User: The target is a bacterial DUF4258 domain-containing protein: MGPMSPQKEQNVIDIIRSCVSRKSIFWTYHVSMRMAERFVPRQIIFASLDTYEIIESYPDDKYLPSYLIRAEHEEVVFHILFALDRDNDAVRIITTYTPSSEKWEADGRTRRKS
The starting antibody Fv, numbered sequentially along each chain: VH: QVQLQESGPGLVKPSETLSLTCTVSGFSVNDYYLHWVRQAPGKGLEWLGVISDEGETAYNTPFTSRLTISVDTSKNQFSLKLSSVTAADTAVYYCARSIFIPAAHWGQGTLVTVSS VL: EIVLTQSPDFQSVTPKEKVTITCRASQSGIRELHWYQQKPDQSPKLLIKHASTLASGIPSRFSGSGSGTDFTLTINSLEAEDAATYYCQQTEKVPWTFGQGTKLEIK

Model: Nothing here comes from an assay; all structures and effects on binding are model predictions.

User: Weaker or stronger: the binder with VH D53I?

Model: Far weaker, by prediction. VH D53 in CDR-H2 forms a salt bridge with target R34, touches P41 and hydrogen-bonds to the R42 backbone. Isoleucine's side chain cannot make polar contacts, a plausible cause, though the variant has no reliable pose.

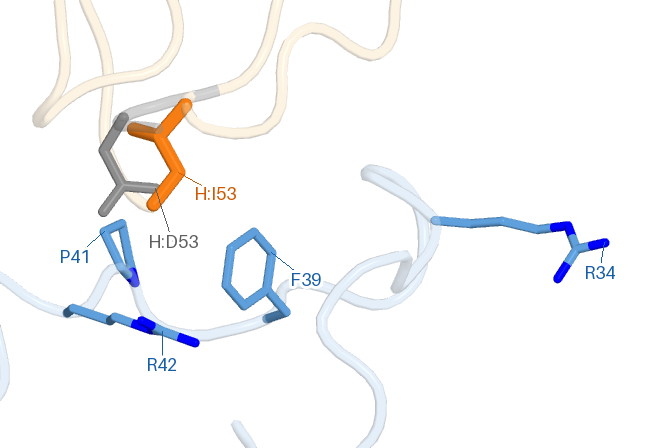
VH D53I near target R34, F39, P41 and R42, with the old side chain gray, the new one orange and target residues blue. The close-ups each come from a single predicted structure, whose polar contacts are dashed; a bond that most other predictions lack is treated as absent in the text.

User: Assume VH Y32D + VH R97N are introduced. Is binding predicted to drop?

Model: Yes, it's predicted to drop sharply. VH Y32 rests on target I44 and hydrogen-bonds to H73 and E74, while VH R97 pairs with E74. The variant cannot be placed confidently, but adding an acid and removing a base probably clashes with that glutamate's charge.

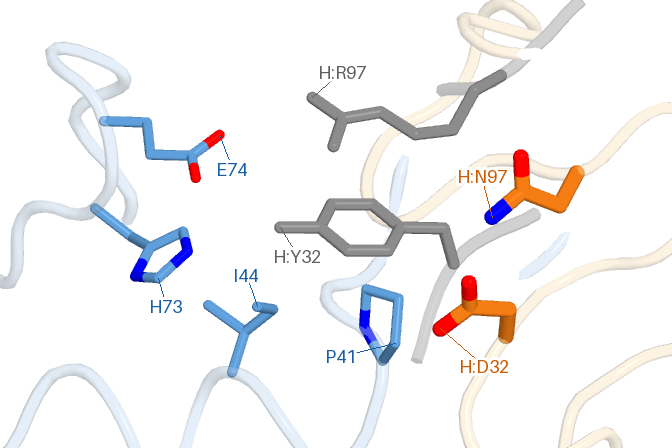
VH Y32D + VH R97N near target P41, I44, H73 and E74.

User: What's the verdict on VH F100V + VL R31N?

Model: Favourable: predicted binding improves, making this the best design so far. In CDR-H3, VH F100 spreads across target E37 to V40, F78 and Y97, whereas valine contacts R38 and V40. VL R31 only grazes target E102; asparagine hydrogen-bonds to it and touches S100. Neither replacement can be credited alone.

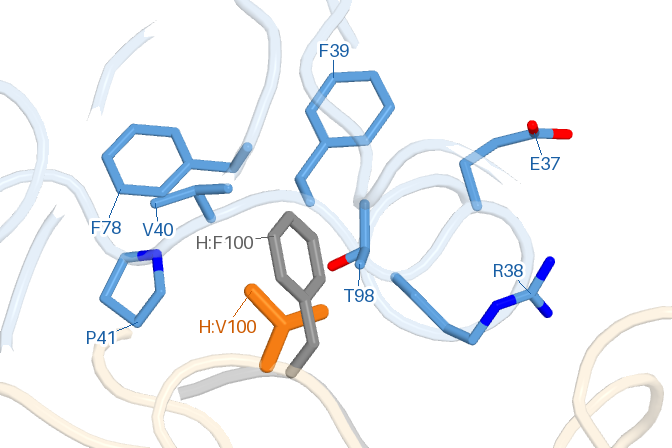
VH F100V near target E37 to P41, F78 and T98.

User: Can you tell me whether VH E56Y damages the interface?

Model: Yes, binding is expected to suffer. VH E56 lies against target V31, S32 and M35, and tyrosine keeps only M35. Its ring may fit poorly here, though salt bridges elsewhere also rearrange.

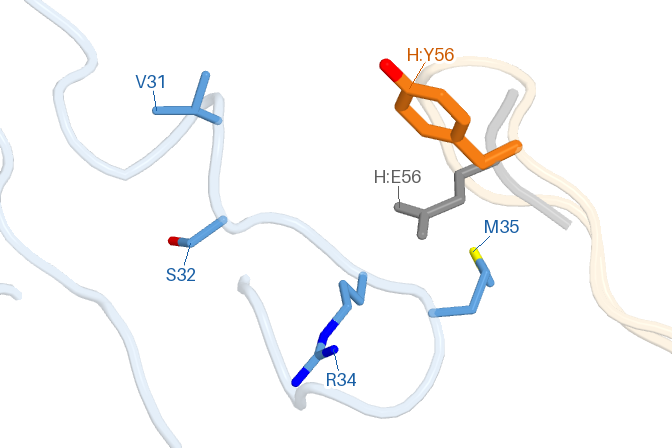
VH E56Y near target V31, S32, R34 and M35.

User: Does the VH I101R variant still hold onto the target as well as before?

Model: Yes, and even better in the model, so it is carried forward. Isoleucine leans on target R38; arginine instead makes backbone-mediated hydrogen bonds with A36 and E37. A long, polar side chain may suit this helix end, despite the like charge of R38 nearby.

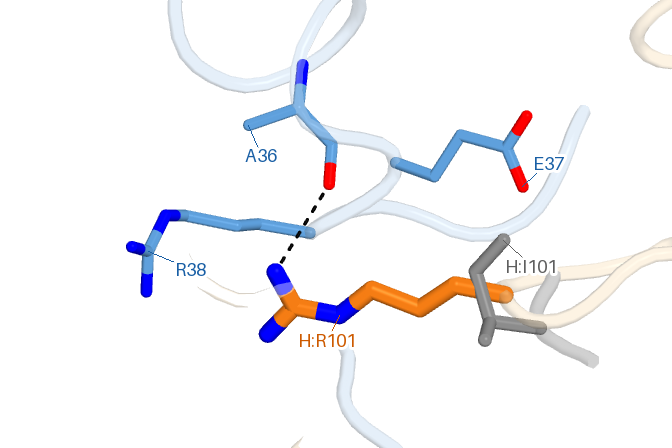
VH I101R beside target A36, E37 and R38.

User: What happens to binding in the VH S52N + VH I99V variant?

Model: It's predicted to go down. VH N52 sits more firmly on target M35 than serine does, while shortening VH I99 keeps target H73 and V76 but gives up E74. Either replacement could be responsible.

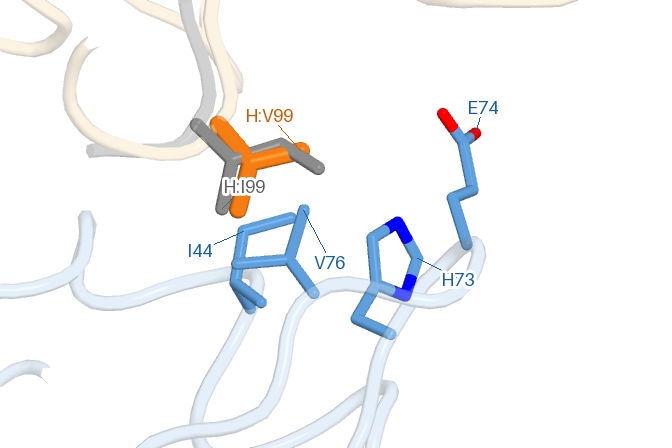
VH I99V near target I44, H73, E74 and V76.

User: Weaker or stronger with VH P102V?

Model: Stronger, by prediction, and it joins the best design so far. The CDR-H3 proline has no lasting target contact, whereas valine reaches target V76. That hydrophobic contact may help, but the pose also shifts, bringing VH Y33 against target M35 and F39.

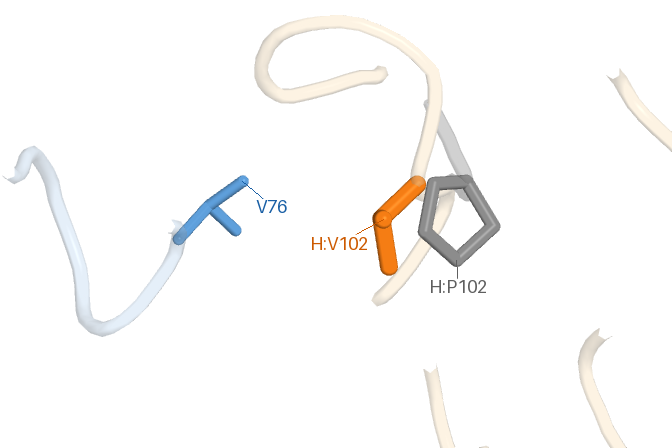
VH P102V near target V76, with the old binder overlaid on the new pose.

User: Assume VH R101Y + VL K49I are introduced. Is binding predicted to drop?

Model: Yes, a large drop is predicted. VH R101 now bonds to the target's E37 backbone and touches F39; tyrosine turns to R38. The framework residue VL K49 bonds to the target's E75 backbone, which an isoleucine side chain cannot do. The two effects can't be separated.

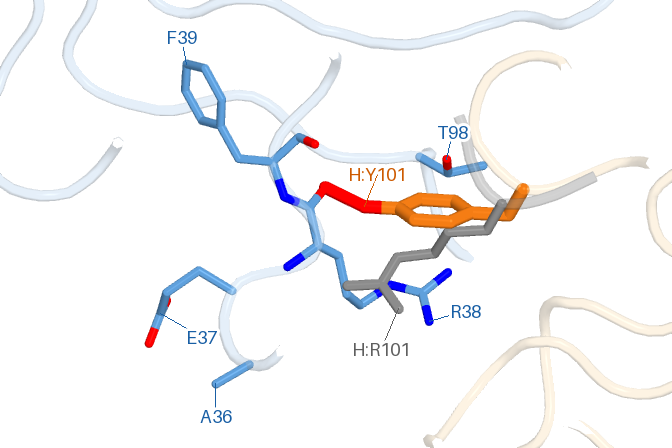
VH R101Y near target A36 to F39 and T98.

User: What's the verdict on VL N31S?

Model: Neutral. Predicted binding is about unchanged, so asparagine stays. It hydrogen-bonds to the target backbone at T98, P99 and S101, while serine bonds only to S101; both touch S100. A small polar residue seems sufficient for this loop.

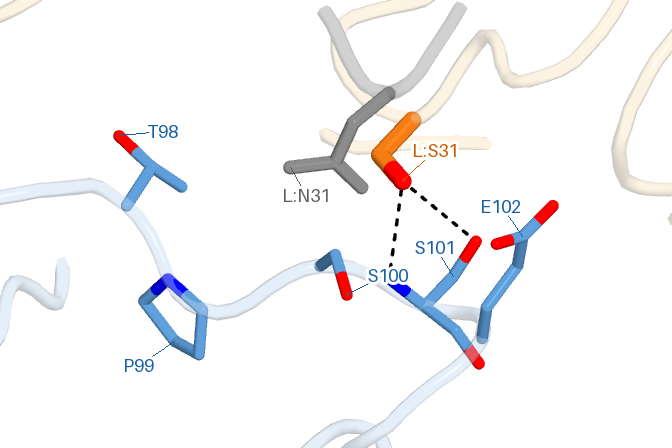
VL N31S beside target T98 to E102.

User: Can you tell me whether VH V50L + VH I99L damages the interface?

Model: Yes, modelled binding suffers badly. VH V50 skims target M35 and F39, while leucine presses on A36 and F39. At VH 99, leucine trades target E74 for I44. Both positions remain hydrophobic, so shape may be the problem at either.

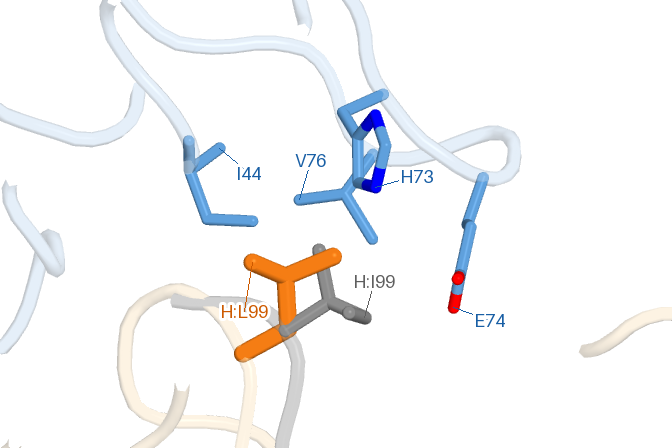
VH I99L near target I44, H73, E74 and V76.

User: Does the VH V100G variant hold on as well as before?

Model: No, it's predicted to hold on far less well. Valine now nestles against target V40, V76 and F78, whereas glycine merely brushes F39. Removing the side chain probably uncovers this hydrophobic patch and may loosen CDR-H3.

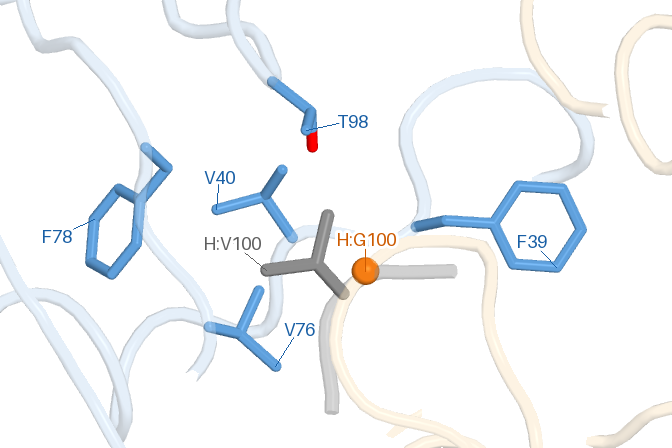
VH V100G near target F39, V40, V76, F78 and T98.

User: What happens to binding with VH I99W?

Model: It's expected to fall steeply. Isoleucine contacts target H73, E74 and V76; tryptophan loses E74, adds V40, P41, I44 and F78, and shifts the pose. VH Y33 comes away from target M35 and F39, suggesting that the extra bulk displaces useful contacts.

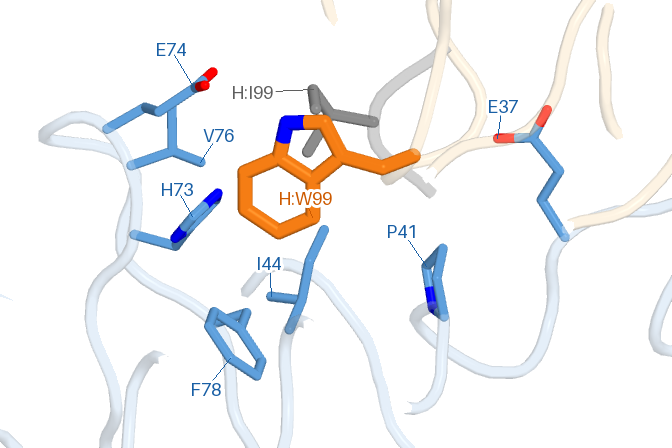
VH I99W near target P41, I44, H73, V76 and F78, with the old binder overlaid on the new pose.

User: Weaker or stronger: the binder with VH Y33V + VH E56D?

Model: Much weaker in the model. Valine still touches target F39 and P41 but lacks VH Y33's hydrogen bonds to the target's M35 and F39 backbone. The shorter acid at VH 56 loses target M35 and a salt bridge to R38. Lost reach may matter at both.

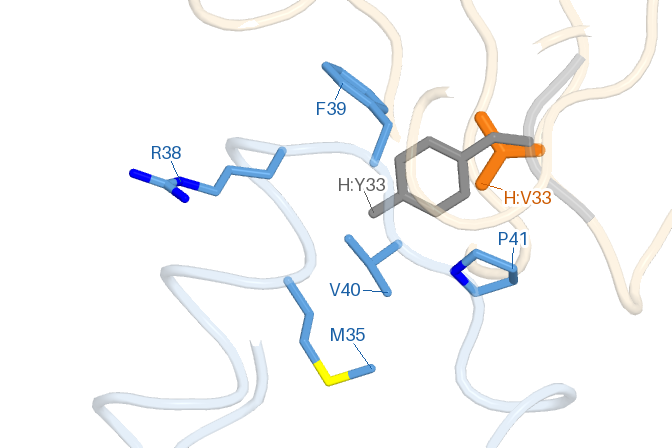
VH Y33V near target M35 and R38 to P41.

User: Suppose VH Y33F + VH D53L are introduced. Is binding predicted to drop?

Model: Yes, it's predicted to drop a long way. Phenylalanine lies against target F39, V40 and P41, and leucine against P41, but the backbone hydrogen bonds to M35, F39 and R42 vanish. Nonpolar contact apparently cannot replace them.

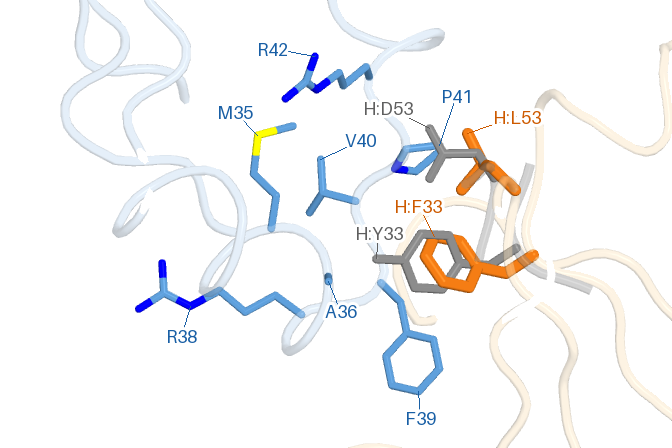
VH Y33F + VH D53L near target M35, F39, P41 and R42.

User: What's the verdict on VH R101K?

Model: Neutral, with similar predicted binding, and arginine is kept. Lysine retains the contact with target F39 without the bond to the E37 backbone, so that bond looks dispensable.

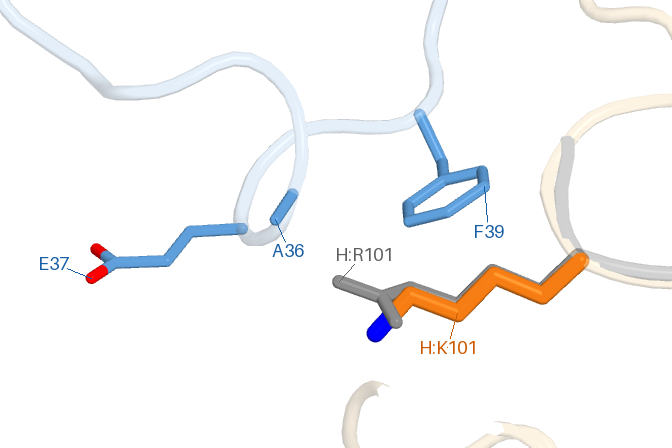
VH R101K beside target A36, E37 and F39.

User: Does VH I99V + VL E32Y damage the interface?

Model: Yes, predicted binding suffers. Valine keeps isoleucine's target partners H73, E74 and V76. Tyrosine, like glutamate, touches and hydrogen-bonds to target T98, though now through its backbone. These contacts don't explain the decline.

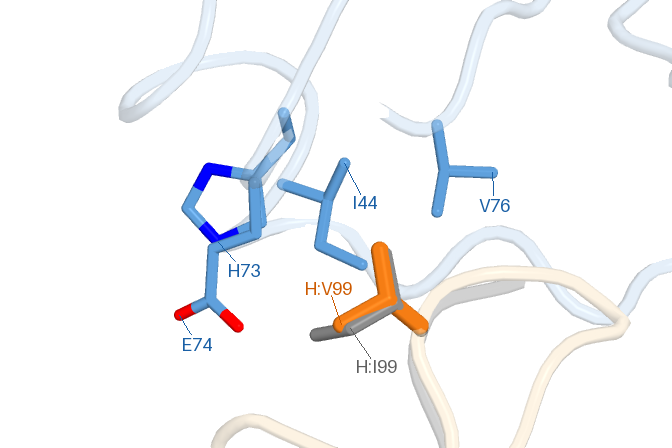
VH I99V beside target I44, H73, E74 and V76.

User: Does the VH E54R variant still hold on as well?

Model: Yes, about as well by prediction; glutamate stays. Arginine still touches target H30, but loses the hydrogen bond to it and the salt bridge to R42, and sits near the positive R38 and R42. The contacts leave this tolerance unexplained.

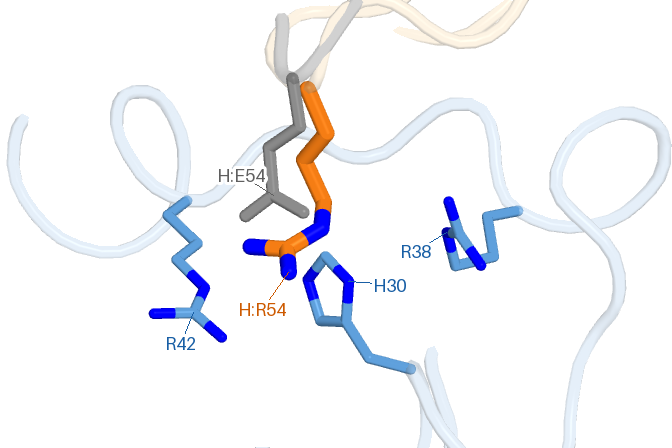
VH E54R near target H30, R38 and R42.

User: What happens to binding in the VH Y33L + VH D53N variant?

Model: It's predicted to fall sharply, with no trustworthy pose to inspect. The original pair touches target P41 and bonds to the backbone of M35, F39 and R42. Losing the tyrosine's ring and hydroxyl, the aspartate's charge, or both may undo that arrangement.

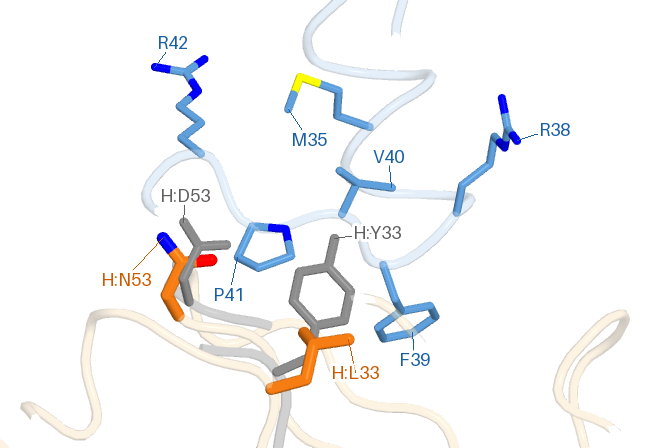
VH Y33L + VH D53N near target M35 and R38 to R42.

User: Which design is best overall?

Model: The one carrying VH F100V + VH I101R + VH P102V + VL R31N. It is predicted to bind far better than the starting design, with a confidently modelled interface.

Its sequence: VH: QVQLQESGPGLVKPSETLSLTCTVSGFSVNDYYLHWVRQAPGKGLEWLGVISDEGETAYNTPFTSRLTISVDTSKNQFSLKLSSVTAADTAVYYCARSIVRVAAHWGQGTLVTVSS VL: EIVLTQSPDFQSVTPKEKVTITCRASQSGINELHWYQQKPDQSPKLLIKHASTLASGIPSRFSGSGSGTDFTLTINSLEAEDAATYYCQQTEKVPWTFGQGTKLEIK

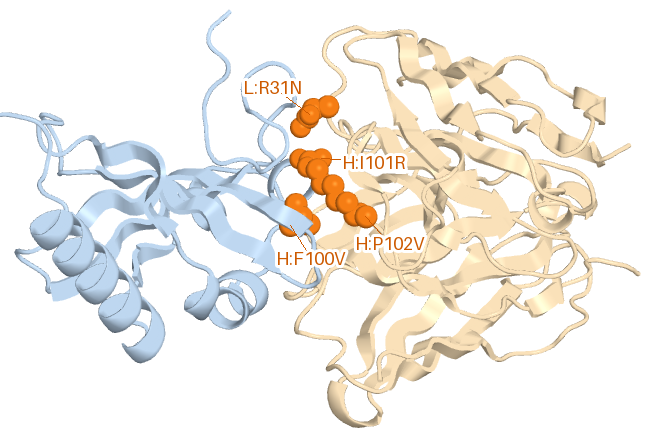
The final complex, with the target pale blue, the binder pale orange and side chains that differ from the start as orange spheres.

User: What does this target want from a binder?

Model: The predictions favour compact hydrophobic side chains in CDR-H3 against target V40, V76 and F78: isoleucine at VH 99 and valine at VH 100 and 102. They disfavour tryptophan at VH 99 and glycine at VH 100. Even valine and leucine at VH 99 fare worse, though they appear only alongside other replacements. At VH 101, a long basic residue suits, whether arginine or lysine.

They also favour polar partners for the target's exposed backbone: VH Y33 for M35 and F39, VH D53 for R42, and asparagine or serine at VL 31 for the loop around S101. Every variant replacing VH Y33 or D53 fares far worse, although only D53 is ever changed alone.

VH Y32 and R97, facing target H73 and E74, and VL K49, facing E75, look worth keeping on the evidence of paired replacements. In CDR-H2, the predictions tolerate a charge reversal at VH 54 but prefer glutamate to tyrosine at VH 56.